# Nanobody replacements at the surface of a LytTR family regulator

The starting design is a 113-residue nanobody (VHH) that sits against a LytTR family transcriptional regulator from Spirosoma, using its CDR loops and part of its framework. All structures and binding effects here, however plausible, are computed rather than measured.

Target: MYMKKNLPKKQGIKHFEPHSVLYLTGDANYSRIHLLNGKVFLSSYNLKWFAQKWPSFLRLHKQALVNPAYVHHLSVAPTLQSASYVVMQDQVQLPISRRRVSGIVYHFRQV

Starting design: DVQLQASGGGSVQAGGSLRLSCVASQNLSSDVPVGWYRQVPGSQRERVALINSDHILYAGSVEGRFTISRDNAKNSIYLQMNNLKPEDSAVYYCRAVSNRIYWGQGTQVTVSS

Modelled complex:
Amino acid sequence: MYMKKNLPKKQGIKHFEPHSVLYLTGDANYSRIHLLNGKVFLSSYNLKWFAQKWPSFLRLHKQALVNPAYVHHLSVAPTLQSASYVVMQDQVQLPISRRRVSGIVYHFRQV
Amino acid sequence: DVQLQASGGGSVQAGGSLRLSCVASQNLSSDVPVGWYRQVPGSQRERVALINSDHILYAGSVEGRFTISRDNAKNSIYLQMNNLKPEDSAVYYCRAVSNRIYWGQGTQVTVSS
Repeated sequence: MYMKKNLPKKQGIKHFEPHSVLYLTGDANYSRIHLLNGKVFLSSYNLKWFAQKWPSFLRLHKQALVNPAYVHHLSVAPTLQSASYVVMQDQVQLPISRRRVSGIVYHFRQV
Repeated sequence: DVQLQASGGGSVQAGGSLRLSCVASQNLSSDVPVGWYRQVPGSQRERVALINSDHILYAGSVEGRFTISRDNAKNSIYLQMNNLKPEDSAVYYCRAVSNRIYWGQGTQVTVSS
């Protein structure tokens, strides 16, 4: 799936409707925008910028930002020594940093 | 808090149709993602259909047979299920994602061969 280090060339700034975005991954310099249709685009804006642009999106860790609309379920570890994950509607599993687990669990709790 | 009340389940012969309804206790704007999930005992809930603004997702096993829709004036979410199969038997849950994720209580669908 993920090609080695040969990433698509960065395009100019694109305007993405947040409803078409599953999740974003990235680092301090770039974001990968994963769309519902399976396409992935590079952006020169980092995850912090997108988290501010789309405040409803949830930060799982420094390298992942998800659209809660497309979360399928949580896989919560029974101990702090095991990883917890968000499972997205496309079945991708994204780890949740230890300090964020309780907040993410609270967001998805059944009322 | 948002409460979701699902209805419309029942028993039907294979090839039949059912329409599920889910009424929300508060107004849901078109920007509130909604969906239908189903669960058989011993399995995780499976996404059947999801609508977020103008984007719709279906499970591959129901595409072409099921249609999700919403009527925001009635705070209602629907699932039209046509050409039902025994494999569609499950408890169906509606779901809404606003400030939190809300689930309905579920409605049983049973399809006999």

Numbering is sequential along each chain, not by an antibody scheme. In the binder's CDR2, Leu50, Asn52, Ser53, His55 and Leu57 cover a target patch formed by His19, Ser20, Leu36, Tyr70 and Gln89. Framework residues Tyr37 and Arg47 hydrogen-bond to target Gln89, and Pro33 of CDR1 rests on target Ala69. In CDR3, Arg95 bonds to the backbone of target Val71 and Val97 meets target Pro68, while binder residues 100 to 103 run along the target's C-terminal end.

## D31N/N52D/R100L

The D31N/N52D/R100L variant is predicted to be severely damaging, and cannot be placed reliably on the target. Originally, binder Asp31 grazes target His19, Asn52 hydrogen-bonds to target Tyr70, and Arg100 lies against target Arg109 and Val111. A negative charge at the packed position 52 may be costly, but the three effects cannot be separated here.

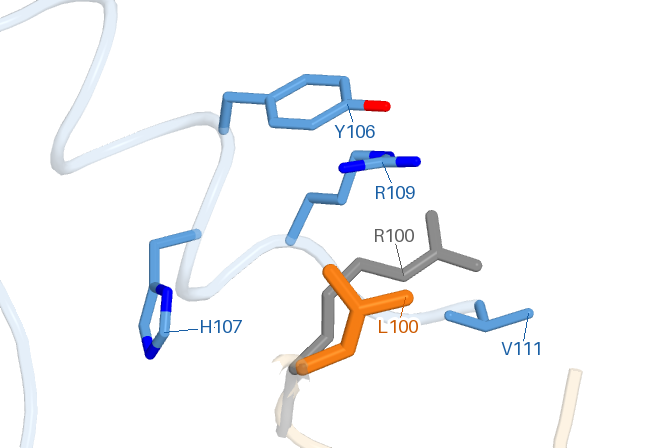
R100L laid onto the earlier design's pose, with the old side chain gray, the new one orange, and target Tyr106, His107, Arg109 and Val111 blue. These views use one predicted model apiece and draw its polar contacts as dashes; the text follows the consensus of the predictions, so the two can differ.

## N52H

On its own, N52H makes the starting design a far poorer predicted binder. Asn52 in CDR2 fits against target His19 and Tyr70 and bonds to the latter; with histidine, no dependable arrangement emerges. The larger ring probably cannot reproduce the amide's bonding geometry.

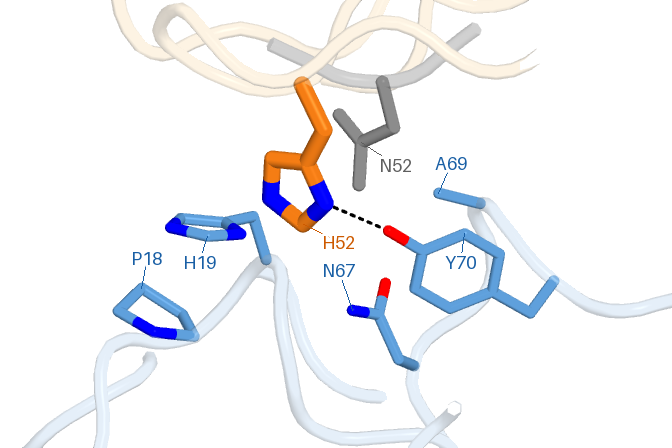
N52H among target Pro18, His19, Asn67, Ala69 and Tyr70.

## L57M/I101L/Y102F

The combination L57M/I101L/Y102F is expected to hurt greatly. Binder Leu57 normally lies on target Leu36 and Tyr70, Ile101 on target Phe108, and Tyr102 on target Val111. Although each replacement is conservative, the variant's position is uncertain, suggesting that hydrophobic character alone is not enough at one or more of these sites.

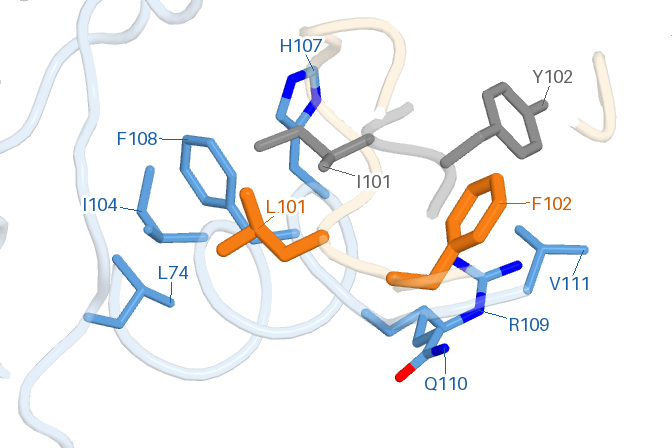
I101L/Y102F overlaid on the earlier pose, near target Phe108, Arg109, Gln110 and Val111.

## S30N/S98A/I101V

With S30N/S98A/I101V, the modelled interaction gets stronger, and this variant becomes the working design. In CDR3, Val101 keeps the contact with target Phe108 and adds a backbone-to-backbone hydrogen bond with target His107, which Ala98 now brushes. Position 30 in CDR1 still makes no lasting contact, while binder Arg47 gains a backbone hydrogen bond to target His72. The shorter valine may let the main chains approach, though no single replacement can be credited.

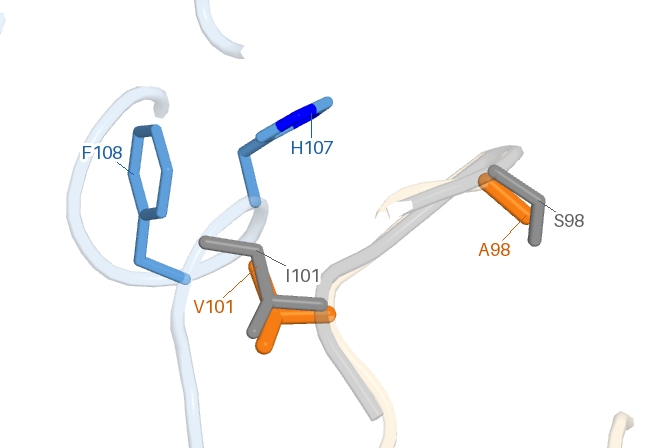
I101V and S98A beside target His107 and Phe108.

## N52H/N99G/V101I

The N52H/N99G/V101I variant is predicted to bind more weakly than the working design. Binder His52 touches target His19, Ala69 and Tyr70 but lacks asparagine's bond to Tyr70. Ile101 stays on target Phe108 and loses the backbone bond to target His107, which position 99 only skims before and after. Either missing bond could contribute.

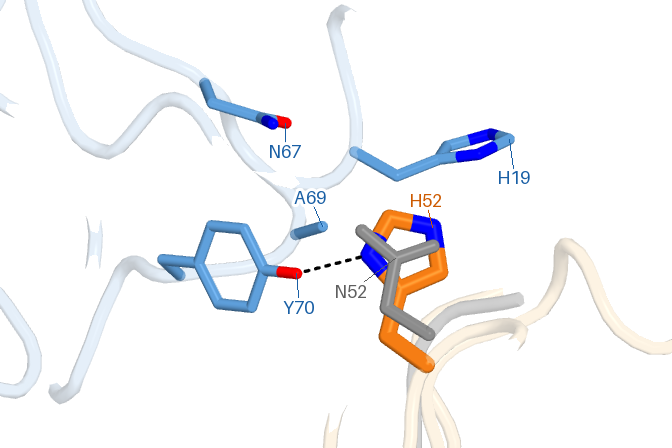
N52H with target His19, Asn67, Ala69 and Tyr70.

## P33Y/L50H/L57F

Introducing P33Y/L50H/L57F is predicted to be highly damaging and leaves no trustworthy model of the complex. In the working design, Pro33 meets target Ala69, and both leucines contact target Tyr70 and Gln89. Aromatic rings may crowd this region, and histidine adds polarity where leucine provides a nonpolar surface.

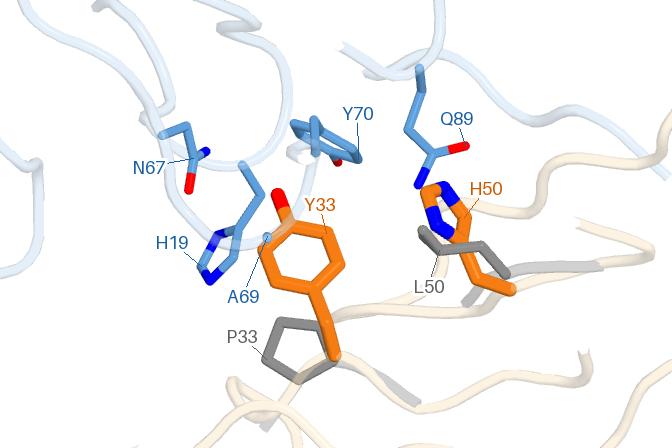
L50H and P33Y superimposed on the earlier pose, by target His19, Ala69, Tyr70 and Gln89.

## R100M/V101P/Y102D

The CDR3 variant R100M/V101P/Y102D is a much poorer predicted binder, with no settled placement. Beforehand, Arg100 lies on target Tyr106 and Arg109, Val101 pairs with the backbone of target His107, and Tyr102 covers target Val111. Proline has no backbone NH and restricts the loop, while aspartate is a poor partner for valine, so either might disrupt this stretch.

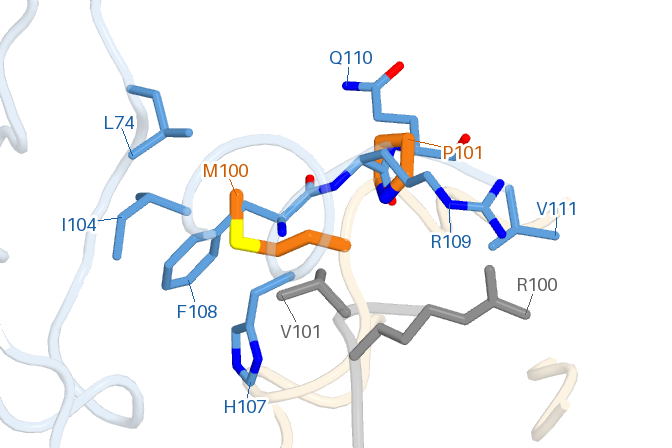
R100M/V101P laid onto the earlier pose, alongside target His107, Phe108, Arg109 and Val111.

## N52H on the S30N/S98A/I101V background

Made alone in the working design, N52H is expected to hurt. Binder His52 lies against target His19 and Tyr70, but its hydrogen bond goes to target Asn67 instead of Tyr70. The framework loses the Tyr37 bond to target Gln89 and the Tyr37 and Arg47 contacts with target His72. New bonds from binder Arg95 to the target backbone at Pro68 and Ala69, and an Arg100 contact with target His107, apparently do not compensate.

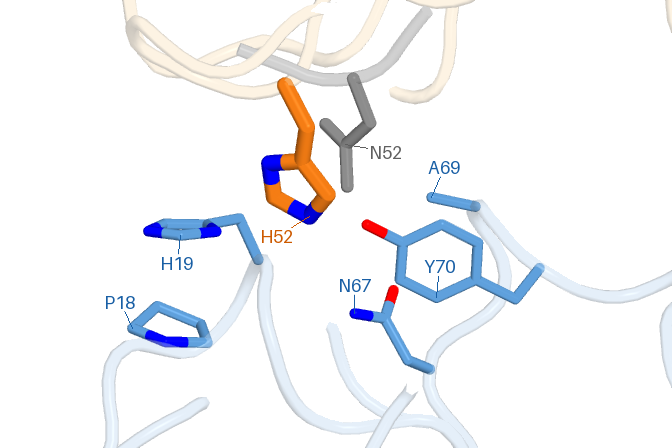
N52H surrounded by target Pro18, His19, Asn67, Ala69 and Tyr70.

## D54E/Y58W/Y102S

With D54E/Y58W/Y102S, the modelled interaction gets much weaker, and the nanobody shifts. In CDR2, the longer Glu54 reaches target Ser20 with a new hydrogen bond, while position 58 remains unengaged. Ser102 gives up tyrosine's contact with target Val111. Binder Asn52 no longer rests on target Tyr70, and Tyr37 and Arg47 lose their contacts with target His72. CDR1 gains some packing, but its Asp31 comes near target Glu17, a potentially repulsive pairing.

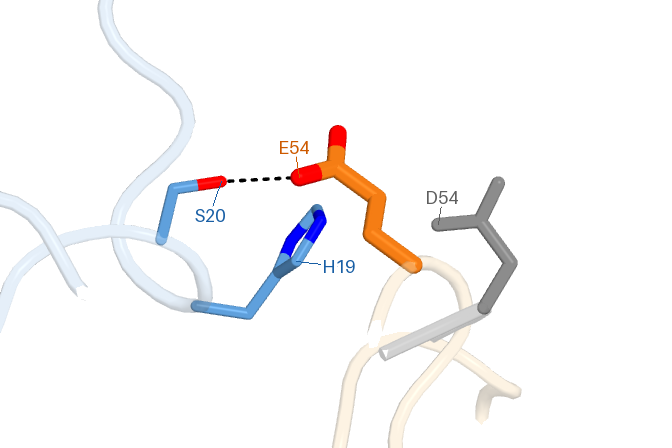
D54E near target His19 and Ser20, with the old binder laid onto the new pose.

## H55F/I56F/L57F

The H55F/I56F/L57F variant is predicted to bind far more weakly, and its orientation is unresolved. In the working design, His55 bonds to target Glu17 and nestles against target His19, Ser20 and Leu36; Leu57 also meets Leu36, while Ile56 has no stable partner. Phenylalanine cannot supply that hydrogen bond, and three consecutive rings may be too bulky for CDR2.

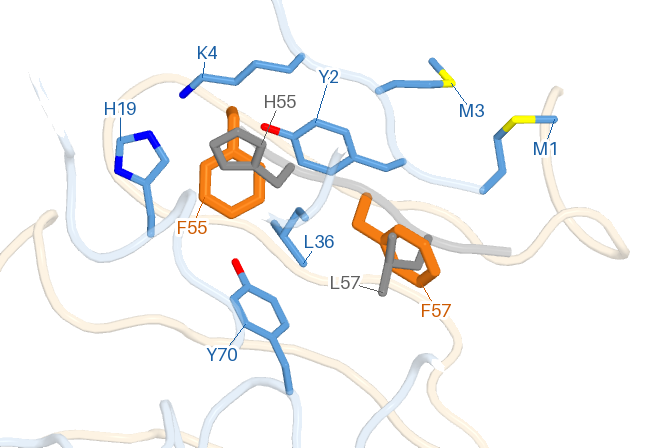
H55F and L57F with target His19, Leu36, Tyr70 and Met1 through Lys4.

## N99G

The single replacement N99G is predicted to be damaging. This CDR3 residue only grazes target His107 in either form, so local contacts do not explain the result. Farther away, binder Tyr37 loses contact with target His72. Glycine may make the loop too flexible.

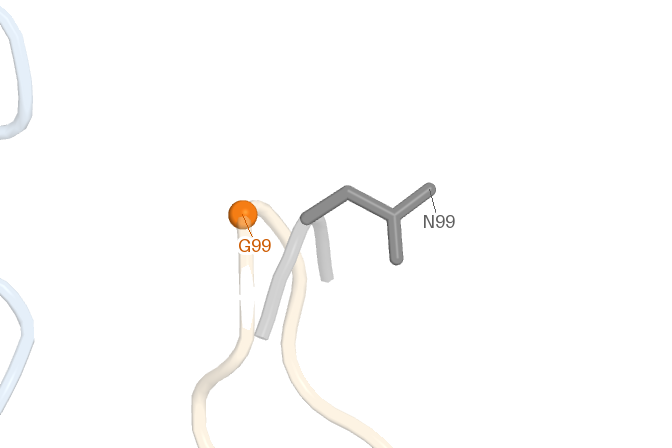
N99G, with no target residue close enough to be drawn.

## S53Q

In CDR2, S53Q is predicted to be tolerated, with essentially no change. Gln53 keeps serine's contact with target His19 and adds a hydrogen bond to it, and binder Arg100 picks up target His107. The cost of ordering and desolvating a longer polar side chain may offset the gain. The working design keeps Ser53.

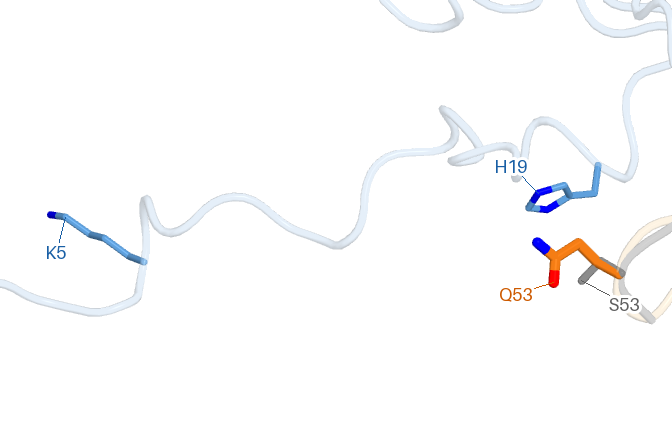
S53Q next to target Lys5 and His19.

## L50Q/N99Q/R100V

Together, L50Q/N99Q/R100V are expected to hurt badly, and no convincing complex results. They alter binder Leu50, which lies on target Tyr70 and Gln89, and the CDR3 pair facing target Tyr106, His107 and Arg109. Polar glutamine may suit the Tyr70 ring less well than leucine, but its share of the loss is unknown.

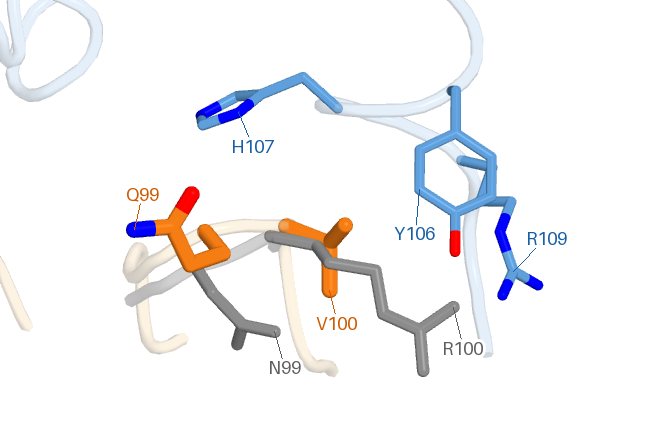
R100V and N99Q placed on the earlier pose, near target Tyr106, His107 and Arg109.

## H55Y

The H55Y variant is a far poorer predicted binder and has no reliable position on the target. It replaces the CDR2 histidine that bonds to target Glu17 and fits among target His19, Ser20 and Leu36. Taken with the phenylalanine variant, this suggests a site suited to a small polar ring.

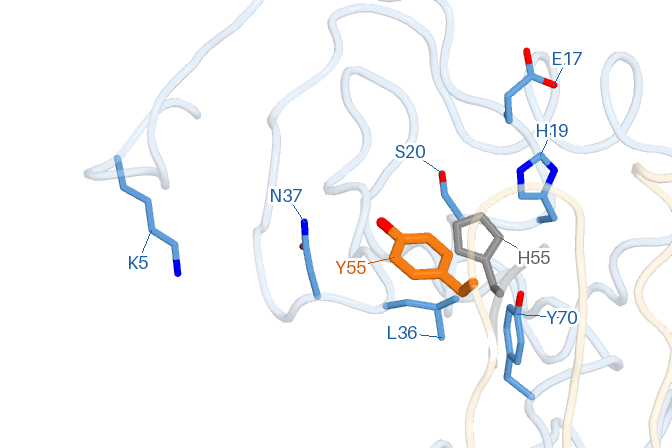
H55Y amid target Glu17, His19, Ser20, Leu36 and Tyr70.

## R100L

With R100L alone, the nanobody is predicted to bind more tightly, and the replacement joins the working design. Binder Arg100 holds a positive charge close to target Arg109; Leu100 instead settles against the rings of target Tyr106 and His107. Binder Val97 also gains contact with target Ala69. Relief of repulsion and better nonpolar packing are likely reasons. The earlier losses with leucine, methionine or valine here may therefore stem from their accompanying replacements or background.

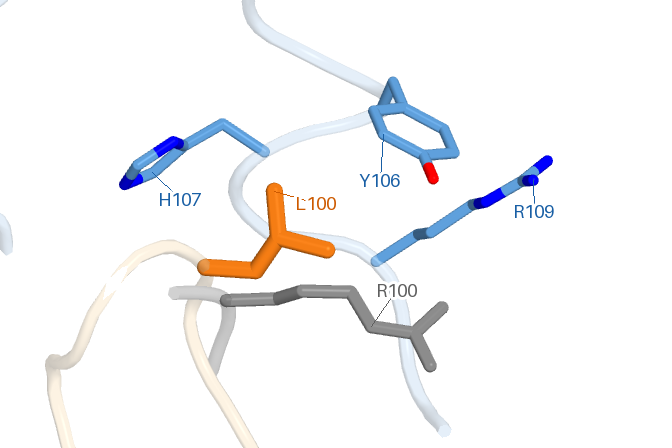
R100L facing target Tyr106, His107 and Arg109.

## V97T/N99G/V101I

After V97T/N99G/V101I, the modelled interaction gets far weaker. Binder Val97 covers target Pro68 and Ala69, whereas the more polar Thr97 hardly reaches Pro68. The backbone bonds that Asn99 and Val101 make to target His107 in the working design disappear, and Leu100 leaves target Tyr106. Binder Gln44 and Asn52 also lose packing. Ile101 adds a contact with target Gln110, and binder Arg47 and Arg95 gain bonds to the target backbone, but these seem insufficient.

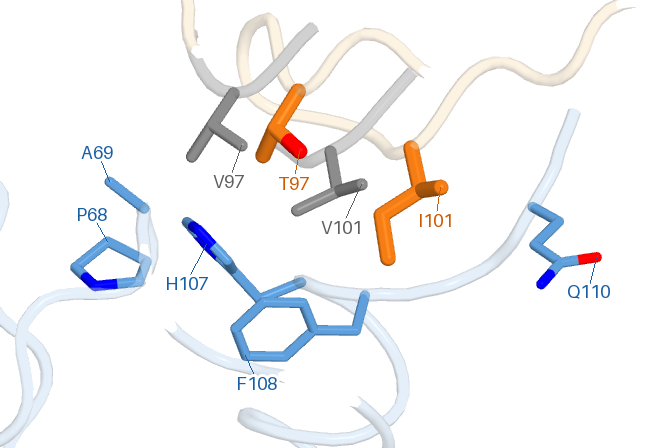
V101I and V97T with target Pro68, Ala69, His107, Phe108 and Gln110.

## The resulting design

The best design overall carries S30N/S98A/R100L/I101V. It is a far better predicted binder than the starting design, although its interface is modelled with only moderate confidence.

Final design: DVQLQASGGGSVQAGGSLRLSCVASQNLSNDVPVGWYRQVPGSQRERVALINSDHILYAGSVEGRFTISRDNAKNSIYLQMNNLKPEDSAVYYCRAVANLVYWGQGTQVTVSS

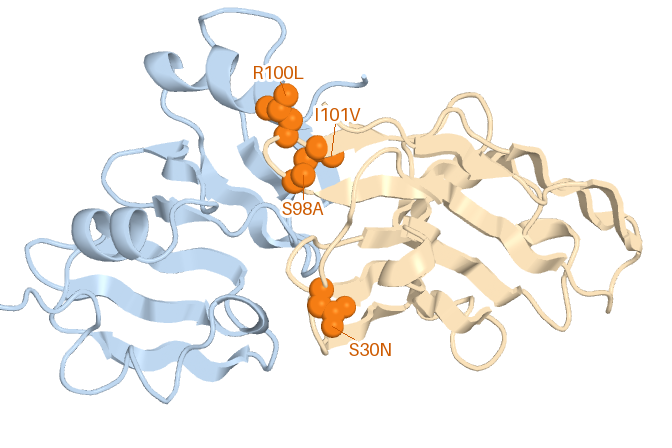
The whole final complex, with the target pale blue, the binder pale orange and side chains that differ from the start as orange spheres.

## What this target wants from a binder

Along the target's C-terminal end, the predictions favor an aliphatic CDR3 surface with backbone bonding to target His107. The clearest preference is leucine over arginine at binder position 100, which meets target Tyr106 and His107 without placing a positive charge near Arg109. Asparagine is favored over glycine at 99. Binder Val101 on target Phe108 and Val97 on target Pro68 and Ala69 also appear suitable, though their evidence comes from combined replacements.

Around target His19 and Tyr70, the predictions favor compact polar side chains: binder Asn52, which bonds to Tyr70 and the His19 backbone, and binder His55. Position 53 accepts serine or glutamine. Binder Leu50 and Leu57 give nonpolar cover to Tyr70, and every combination that changes either fares much worse. Binder Tyr37, Gln44, Arg47 and Arg95, never replaced, supply hydrogen bonds to target Gln89 and the Val71 to His73 segment.

The predictions argue against histidine at binder position 52, larger aromatic rings at 55 and glycine at 99, and, less directly, against losing Tyr102 or making the aliphatic contacts polar. They favor preserving the fit of CDR2, CDR3 and framework together over adding a hydrogen bond at its expense.